The target is a hemerythrin-like metal-binding protein from Nitrospirota, possibly a single domain of a larger protein. The site is a surface formed by helices, where charged and hydrophobic side chains lie side by side, and the binder is a nanobody.

Target sequence: MIQWDDSLSTGVKEIDDQHKEIIARINKLVSMTDKEKEVELDKTLRFLGGYVIDHFNHEEEYMIKYQYPEYDEHKGEHIKFLKSYSSLKKLFDSEGSSSLIINATEKQAVEWLVKHIQQIDKKMAFFLKSRMKKA

Starting nanobody: DVQLVESGGGVVQPGGSLRLSCVASGYDFIYLIVGWYRQAPGKEREKVAHISNIGRTDYADSAKGRFTISRDESKNTVYLQMNSLRPEDTAAYYCRADDRVEEVDYWGQGTLVTVSS

A model of the two together, with the target as the first chain:
């Protein structure tokens, strides 16, 4: 379970709001009971994936608008995550819900998100804040 | 893989309306970002509108106020409602889907819109 604190803040309100939404959806996934998973796991995974895709596209729009020099590297990190997530989702679709698949999905999402925010998104947001003030 | 089929084009008088449809198949629609593009003879293909996989829309200046993009998850379909059509809207209209997961773009075959008096 991920709890929001100031160490996760990028200082860009729209980005932080989207990160909070993604965290909430990851926390819902992590907190589901086995009974809830039987009924709602597929929908929960689809919505999480959809929100993550939308968020990454939104960050990339900002990076293009403000000419972020490390755009290609940052986009590359987004694509790596999406490919990993898609692979786990495909495995779930073909083999159904199992503790191993669910745990791998949760662990990868949690670990990747925290690292990405702290290391990559904050670097981007520092650049964006400078350019957004001048605009 | 992903297939996109456009429909709804035709010939219409200035001031008229058309609704274009783009049906996507072969992939999970919620992961697709879908847009409409157009190409008039002798011109480059240009964006008209797009809609994100969760419903956020964006329009070219030429389309704002006249065109509306929408999506229907139950039918795997994206619509472009075109109102107040002008002769300069005459073009082949193409549906494009951006699959971020597979890193590929898909294009439909196009549907022709002709606006003439």
């Amino acid at each position: 379970m991920i709890q929001w604190d100031d160490s996760l803040s990028t200082g860009v309100k729209e980005i932080d709001d989207q990160h909070k939404e993604i965290i909430a959806r990851i926390n819902k996934l992590v907190s589901m009971t086995d009974k809830e998973k039987e009924v709602e796991l597929d929908k929960t995974l689809r919505f999480l994936g959809g929100y993550v895709i939308d968020h990454f596209n939104h960050e990339e729009e900002y990076m293009i608008k403000y000419q972020y020099p490390e755009y290609d590297e940052h986009k590359g990190e987004h694509i790596k995550f999406l490919k990993s997530y898609s692979s786990l989702k495909k495995l779930f679709d073909s083999e159904g819900s199992s503790s191993l698949i669910i745990n791998a999905t949760e662990k990868q999402a949690v670990e990747w998100l925290v690292k990405h925010i702290q290391q990559i998104d904050k670097k981007m947001a520092f650049f964006l804040k400078s350019r957004m003030k001048k605009a | 893989d992903v297939q996109l089929v456009e429909s709804g084009g035709g010939v219409v008088q200035p001031g008229g309306s058309l609704r274009l449809s783009c049906v996507a198949s072969g992939y999970d629609f919620i992961y697709l970002i879908v847009g409409w593009y157009r190409q008039a003879p002798g011109k480059e293909r240009e964006k008209v509108a797009h809609i994100s996989n969760i419903g956020r829309t964006d329009y070219a200046d030429s389309a704002k106020g006249r065109f509306t993009i929408s999506r229907d998850e139950s039918k795997n379909t994206v619509y472009l409602q075109m109102n107040s059509l002008r002769p300069e809207d005459t073009a082949a209209y193409y549906c494009r889907a951006d699959d971020r997961v597979e890193e590929v773009d898909y294009w439909g075959q196009g549907t022709l819109v002709t606006v003439s008096s």

Nothing here is measured: both the complex structures and the judgments about binding are computed. Residues are numbered sequentially along each chain, not by an antibody scheme.

Q: The binder's Asp28, in CDR1, forms a salt bridge with target Arg46. Its Arg100, in CDR3, pairs with target Glu60, hydrogen-bonds to Asn57 and rests on Leu82. Are D28M and R100L bad news for binding?

A: Yes, predicted binding suffers, and the starting design stays. The nanobody can no longer be placed with confidence. Losing two charge pairs is a plausible cause, though their shares cannot be separated.

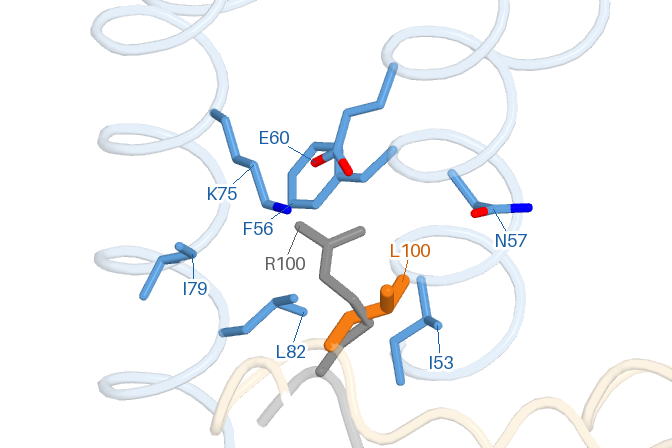
R100L near target Asn57, Glu60 and Leu82, with the old side chain gray, the new one orange and target residues blue. In every panel, a dashed line is a polar contact in that particular model; the text goes by what most predictions agree on, which may be fewer bonds.

Q: The binder's Ile33, in CDR1, lies against target Asn57, while Glu102, in CDR3, only grazes target Lys90. How do I33P and E102D alter recognition?

A: Predicted recognition worsens, and both changes are dropped. No reliable binding arrangement emerges. Proline restricts the backbone and may distort the end of CDR1, but the shorter acid could also contribute.

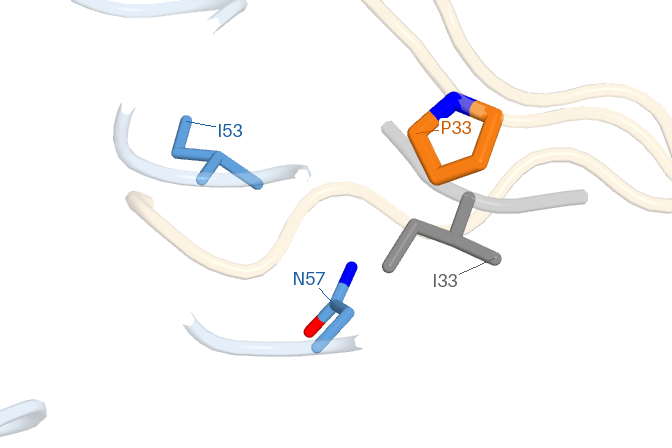
I33P beside target Ile53 and Asn57.

Q: The binder's Tyr31, in CDR1, packs against target Gly49 and Ile53, and Asp58, in CDR2, has no steady partner. Are Y31W and D58R tolerated without loss of affinity?

A: Yes, and predicted affinity even improves, making this the best design so far. Trp31 spans target Ile53, Tyr85, Ser86 and Lys89. Arg58 rests on target His58 and pairs with Glu61, as does the binder's Lys47, although binder Ser52 and Asn53 lose hydrogen bonds. A broader ring and a positive charge facing an acid could each help.

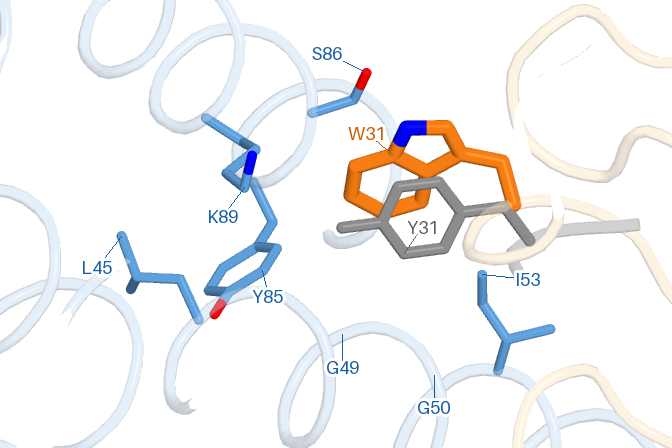
Y31W among target Ile53, Tyr85, Ser86 and Lys89.

Q: The binder's new Arg58 touches target His58 and Glu61. Is the R58M variant a poorer binder than the best design so far?

A: No, it is predicted to be about equivalent, and Arg58 stays. Methionine finds no steady partner, and binder Lys47 also lets go of target Glu61. Those salt bridges seem dispensable here, perhaps offset by small packing gains elsewhere.

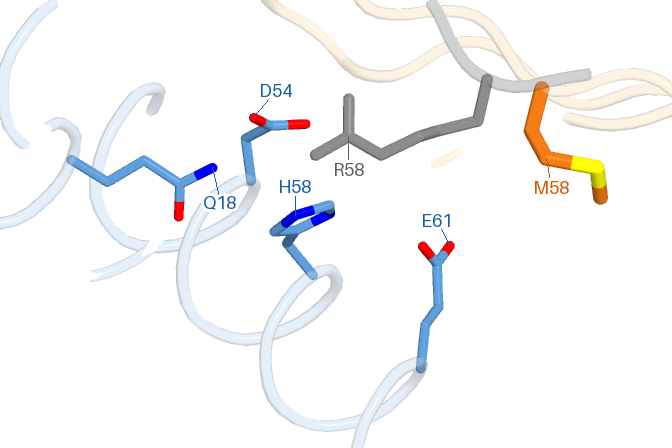
R58M near target His58 and Glu61.

Q: In CDR1, binder Ile30 leans on target Arg46, and Trp31 covers the patch from target Ile53 to Lys89. Binder Glu102 still just brushes target Lys90. Do I30K, W31F and E102D spell trouble for binding?

A: Yes, predicted binding suffers badly, and none is kept. The model cannot settle on a pose. Lysine would put a positive charge beside target Arg46, and phenylalanine offers less surface than tryptophan, but no single change can be blamed.

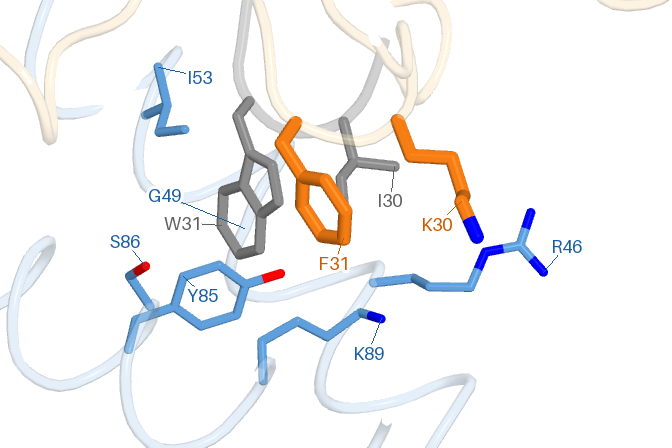
W31F and I30K, with target Arg46, Ile53, Tyr85 and Lys89.

Q: The binder's Arg56, in CDR2, packs against target Tyr51 and Asp54 and forms a salt bridge with the latter. How does R56N affect recognition?

A: Predicted recognition is essentially unchanged, so Arg56 remains. Asparagine hydrogen-bonds to target Asp54, which suggests that a neutral donor serves this acid about as well as a charged one.

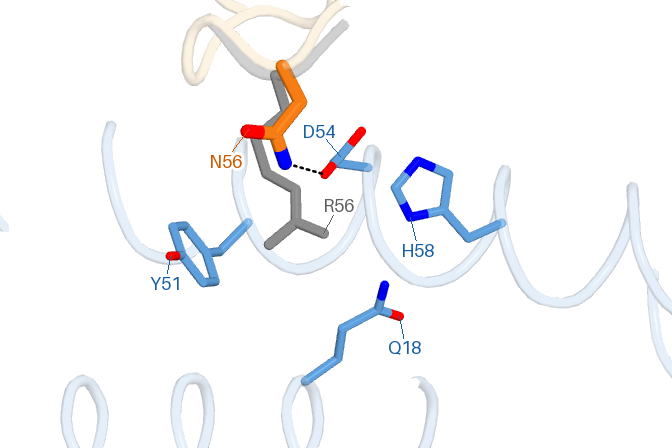
R56N near target Tyr51 and Asp54.

Q: The binder's His50, in CDR2, makes only glancing contact with target Asn57 and Glu61. Can the design take H50Y without losing affinity?

A: Yes, predicted affinity holds about level, and His50 is retained. The tyrosine hydrogen-bonds to target Glu61, but binder Lys47 loses its salt bridge to that residue. The change appears to trade one contact for another.

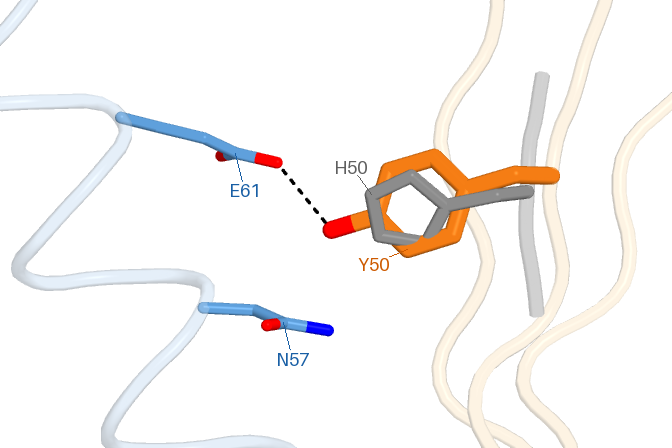
H50Y facing target Asn57 and Glu61.

Q: The binder's Glu103, in CDR3, rests on target Ile79 and pairs with Lys83. Does E103Q make a poorer binder?

A: No, it makes a better one in the prediction, and is carried forward. Glutamine keeps the Ile79 contact and gives up the salt bridge. Binder Arg100 now packs against target Ile53, though it also nears the like charge of Lys75, and binder Val101 meets target Lys83. The loop may settle better with a neutral side chain, but the contacts give no clear explanation.

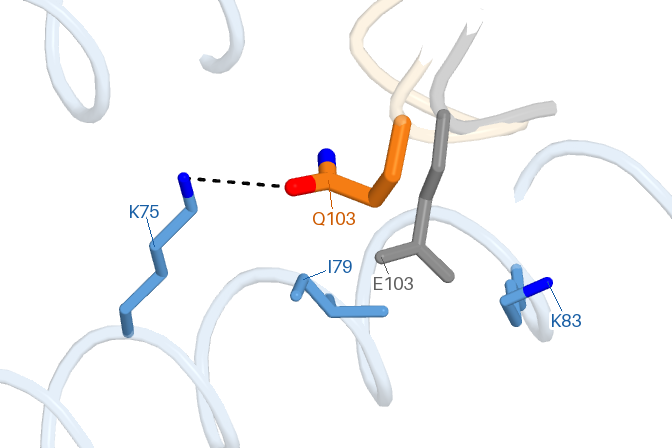
E103Q with target Lys75, Ile79 and Lys83.

Q: Binder Arg58 now pairs with both target Asp54 and Glu61 and lies against His58. Is R58Y bad news for binding?

A: Yes, predicted binding weakens, so Arg58 stays. Tyrosine makes no lasting contact, and binder Lys47 loses target Glu61. Methionine was tolerated in an earlier design, so lost charge may not be the whole story; a rigid ring may fit less well than a flexible chain.

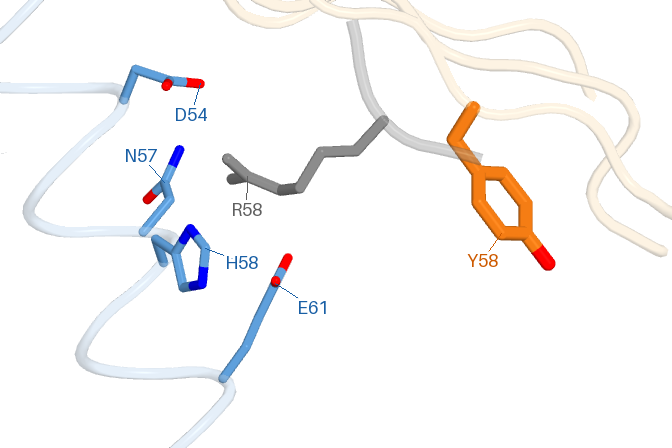
R58Y near target Asp54, His58 and Glu61.

Q: The binder's Leu32, in CDR1, has no steady contact with the target. What does L32F do to recognition?

A: Predicted recognition improves, giving a new best design so far. Phenylalanine has no steady target contact either, but binder Glu102 gains a salt bridge with target Lys83. The effect is presumably indirect, perhaps through firmer support for the loops.

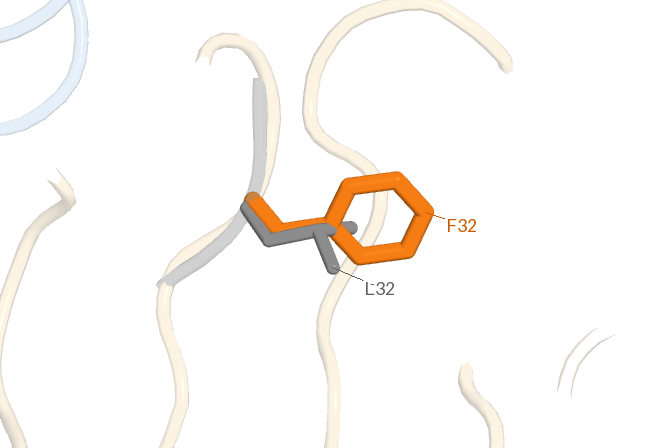
L32F, with no target residue close enough to be drawn.

Q: Binder Asn53, in CDR2, skims target Arg46 and Gly50. Binder Arg58 engages target Asp54, His58 and Glu61. Binder Arg100 touches target Ile53 and pairs with Glu60, but sits near the positive Lys75. Are N53F, R58K and R100Q tolerated without loss of affinity?

A: Yes, predicted affinity even rises, and all three are kept. Phe53 packs against target Arg46, and Lys58 retains the bridge to Glu61. Gln100 stays on target Ile53 and hydrogen-bonds to Asn57, giving up both the Glu60 pairing and the repulsion from Lys75. New packing and less charge conflict may both help, but the credit belongs to the set.

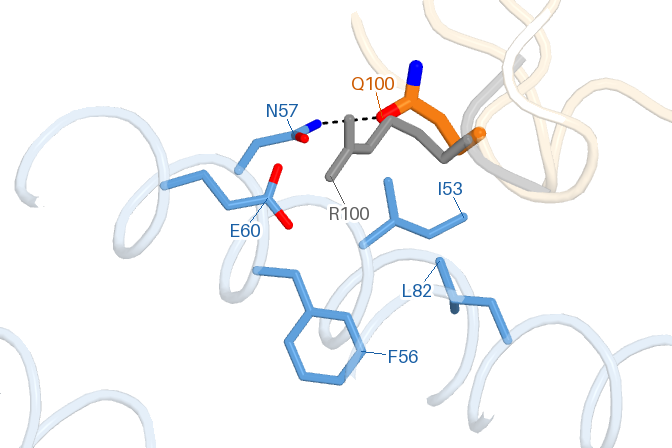
R100Q near target Ile53, Asn57 and Glu60.

Q: Binder Asp28 pairs with target Arg46, but now also lies near the like-charged Asp93. Is the D28V variant a poorer binder than the best design so far?

A: Yes, it is predicted to be poorer, and Asp28 stays. Valine finds no partner. Binder Trp31 picks up contacts with target Arg46 and Gly49, while binder Gln100 and Gln103 lose hydrogen bonds. The salt bridge seems worth more than relief from the neighbouring acid.

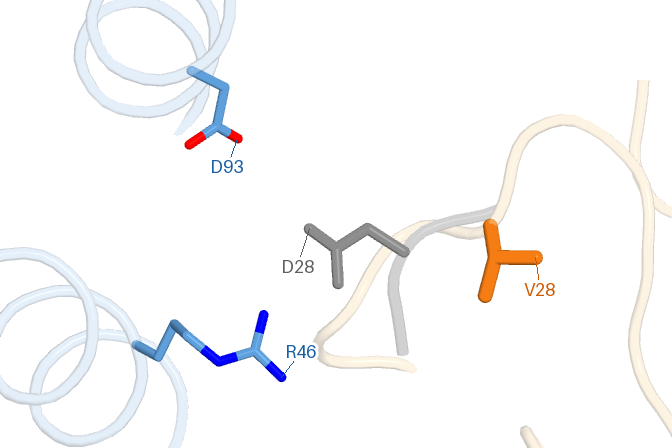
D28V with target Arg46 and Asp93.

Q: Binder Phe53 lies against target Arg46, while binder Ile33 and Glu102 only brush target Asn57 and Lys83, respectively. Do I33L, F53L and E102L hurt binding?

A: Yes, predicted binding falls sharply, and all three are discarded. Leu53 packs against target Gly50 and Ile53 instead of Arg46, and the other two leucines have no steady partner. An aromatic face may suit arginine better, though the other changes could matter as much by reshaping the loops.

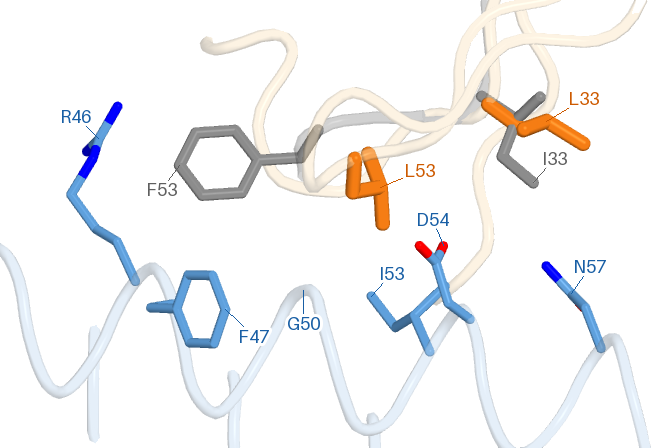
F53L and I33L near target Arg46, Gly50, Ile53 and Asn57.

Q: The binder's Ile54, in CDR2, nestles against target Phe47, Gly50, Tyr51 and Asp54. How does I54L alter recognition?

A: Predicted recognition barely shifts, and Ile54 remains. Leucine keeps all those contacts except Asp54, while binder Trp31 slips off target Ile53. The hollow over target Gly50 seems to accept either aliphatic shape.

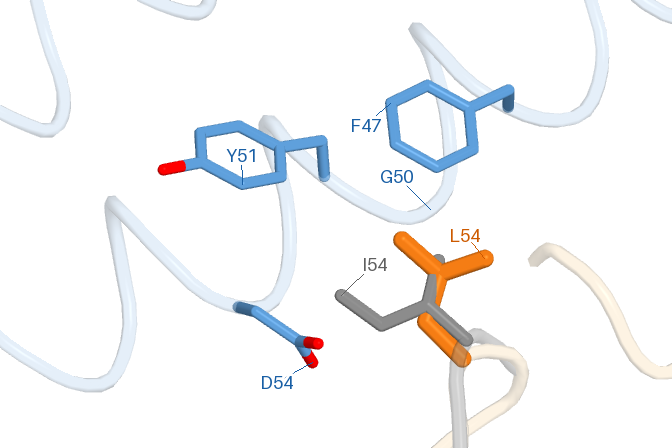
I54L against target Phe47, Gly50 and Tyr51.

Q: Binder Asp28 still pairs with target Arg46 near Asp93, and binder Ile54 still fills that hollow. Are D28Y and I54F tolerated without loss of affinity?

A: No, much of the predicted affinity is lost, and neither is kept. Tyr28 has no steady partner, and Phe54 touches only target Gly50. The missing salt bridge fits the result with valine, and the ring at binder position 54 may also be too bulky.

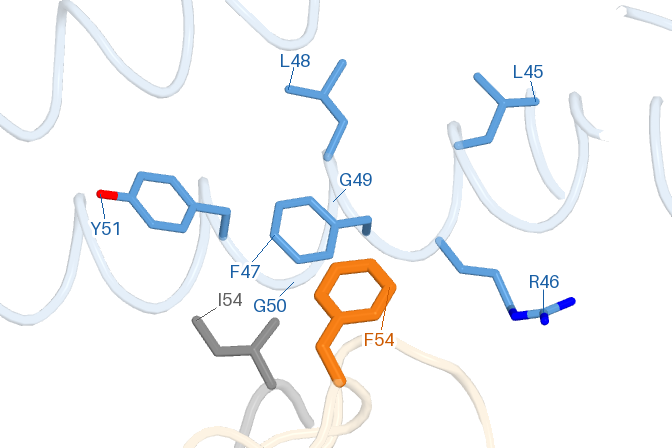
I54F near target Phe47, Gly50 and Tyr51.

The best design overall carries Y31W, L32F, N53F, D58K, R100Q and E103Q. It is predicted to bind far better than the start, with a confidently modelled interface.

Final nanobody: DVQLVESGGGVVQPGGSLRLSCVASGYDFIWFIVGWYRQAPGKEREKVAHISFIGRTKYADSAKGRFTISRDESKNTVYLQMNSLRPEDTAAYYCRADDQVEQVDYWGQGTLVTVSS

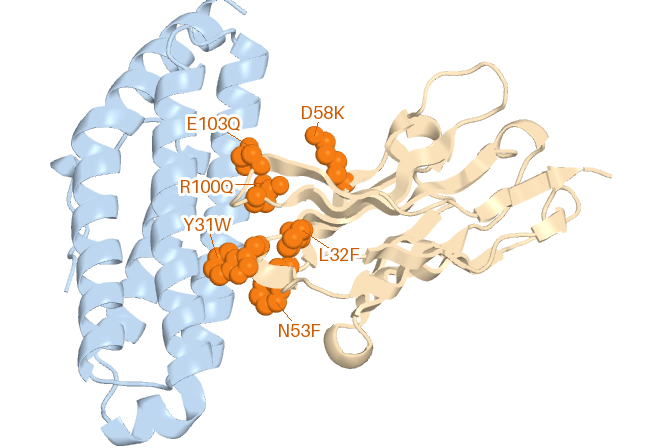
The final complex, with the target pale blue, the binder pale orange and the changed side chains as orange spheres.

The predictions favor a binder that surrounds target Arg46 with acids and nonpolar surface, supplied here by Asp28, framework Glu73, Ile30 and Phe53. They favor a branched aliphatic side chain at binder position 54, over target Phe47, Gly50 and Tyr51. Binder Trp31 covers target Ile53, Tyr85, Ser86 and Lys89, although it was never tested as a lone change.

In CDR3, the predictions favor neutral side chains: Gln100 against target Ile53 and Asn57, Val101 on Leu82, Lys83 and Ser86, and Gln103 at Lys75 and Ile79. Phenylalanine is preferred to leucine at binder position 32, apparently as support. Target Asp54 and Glu61 accept positive or hydrogen-bonding partners, but not every salt bridge there is needed.

The predictions argue most directly against removing the acid at binder position 28 or placing tyrosine at 58. Lysine at 30, proline at 33, phenylalanine at 54 and replacements for Glu102 also call for caution, though each fared poorly only alongside other changes.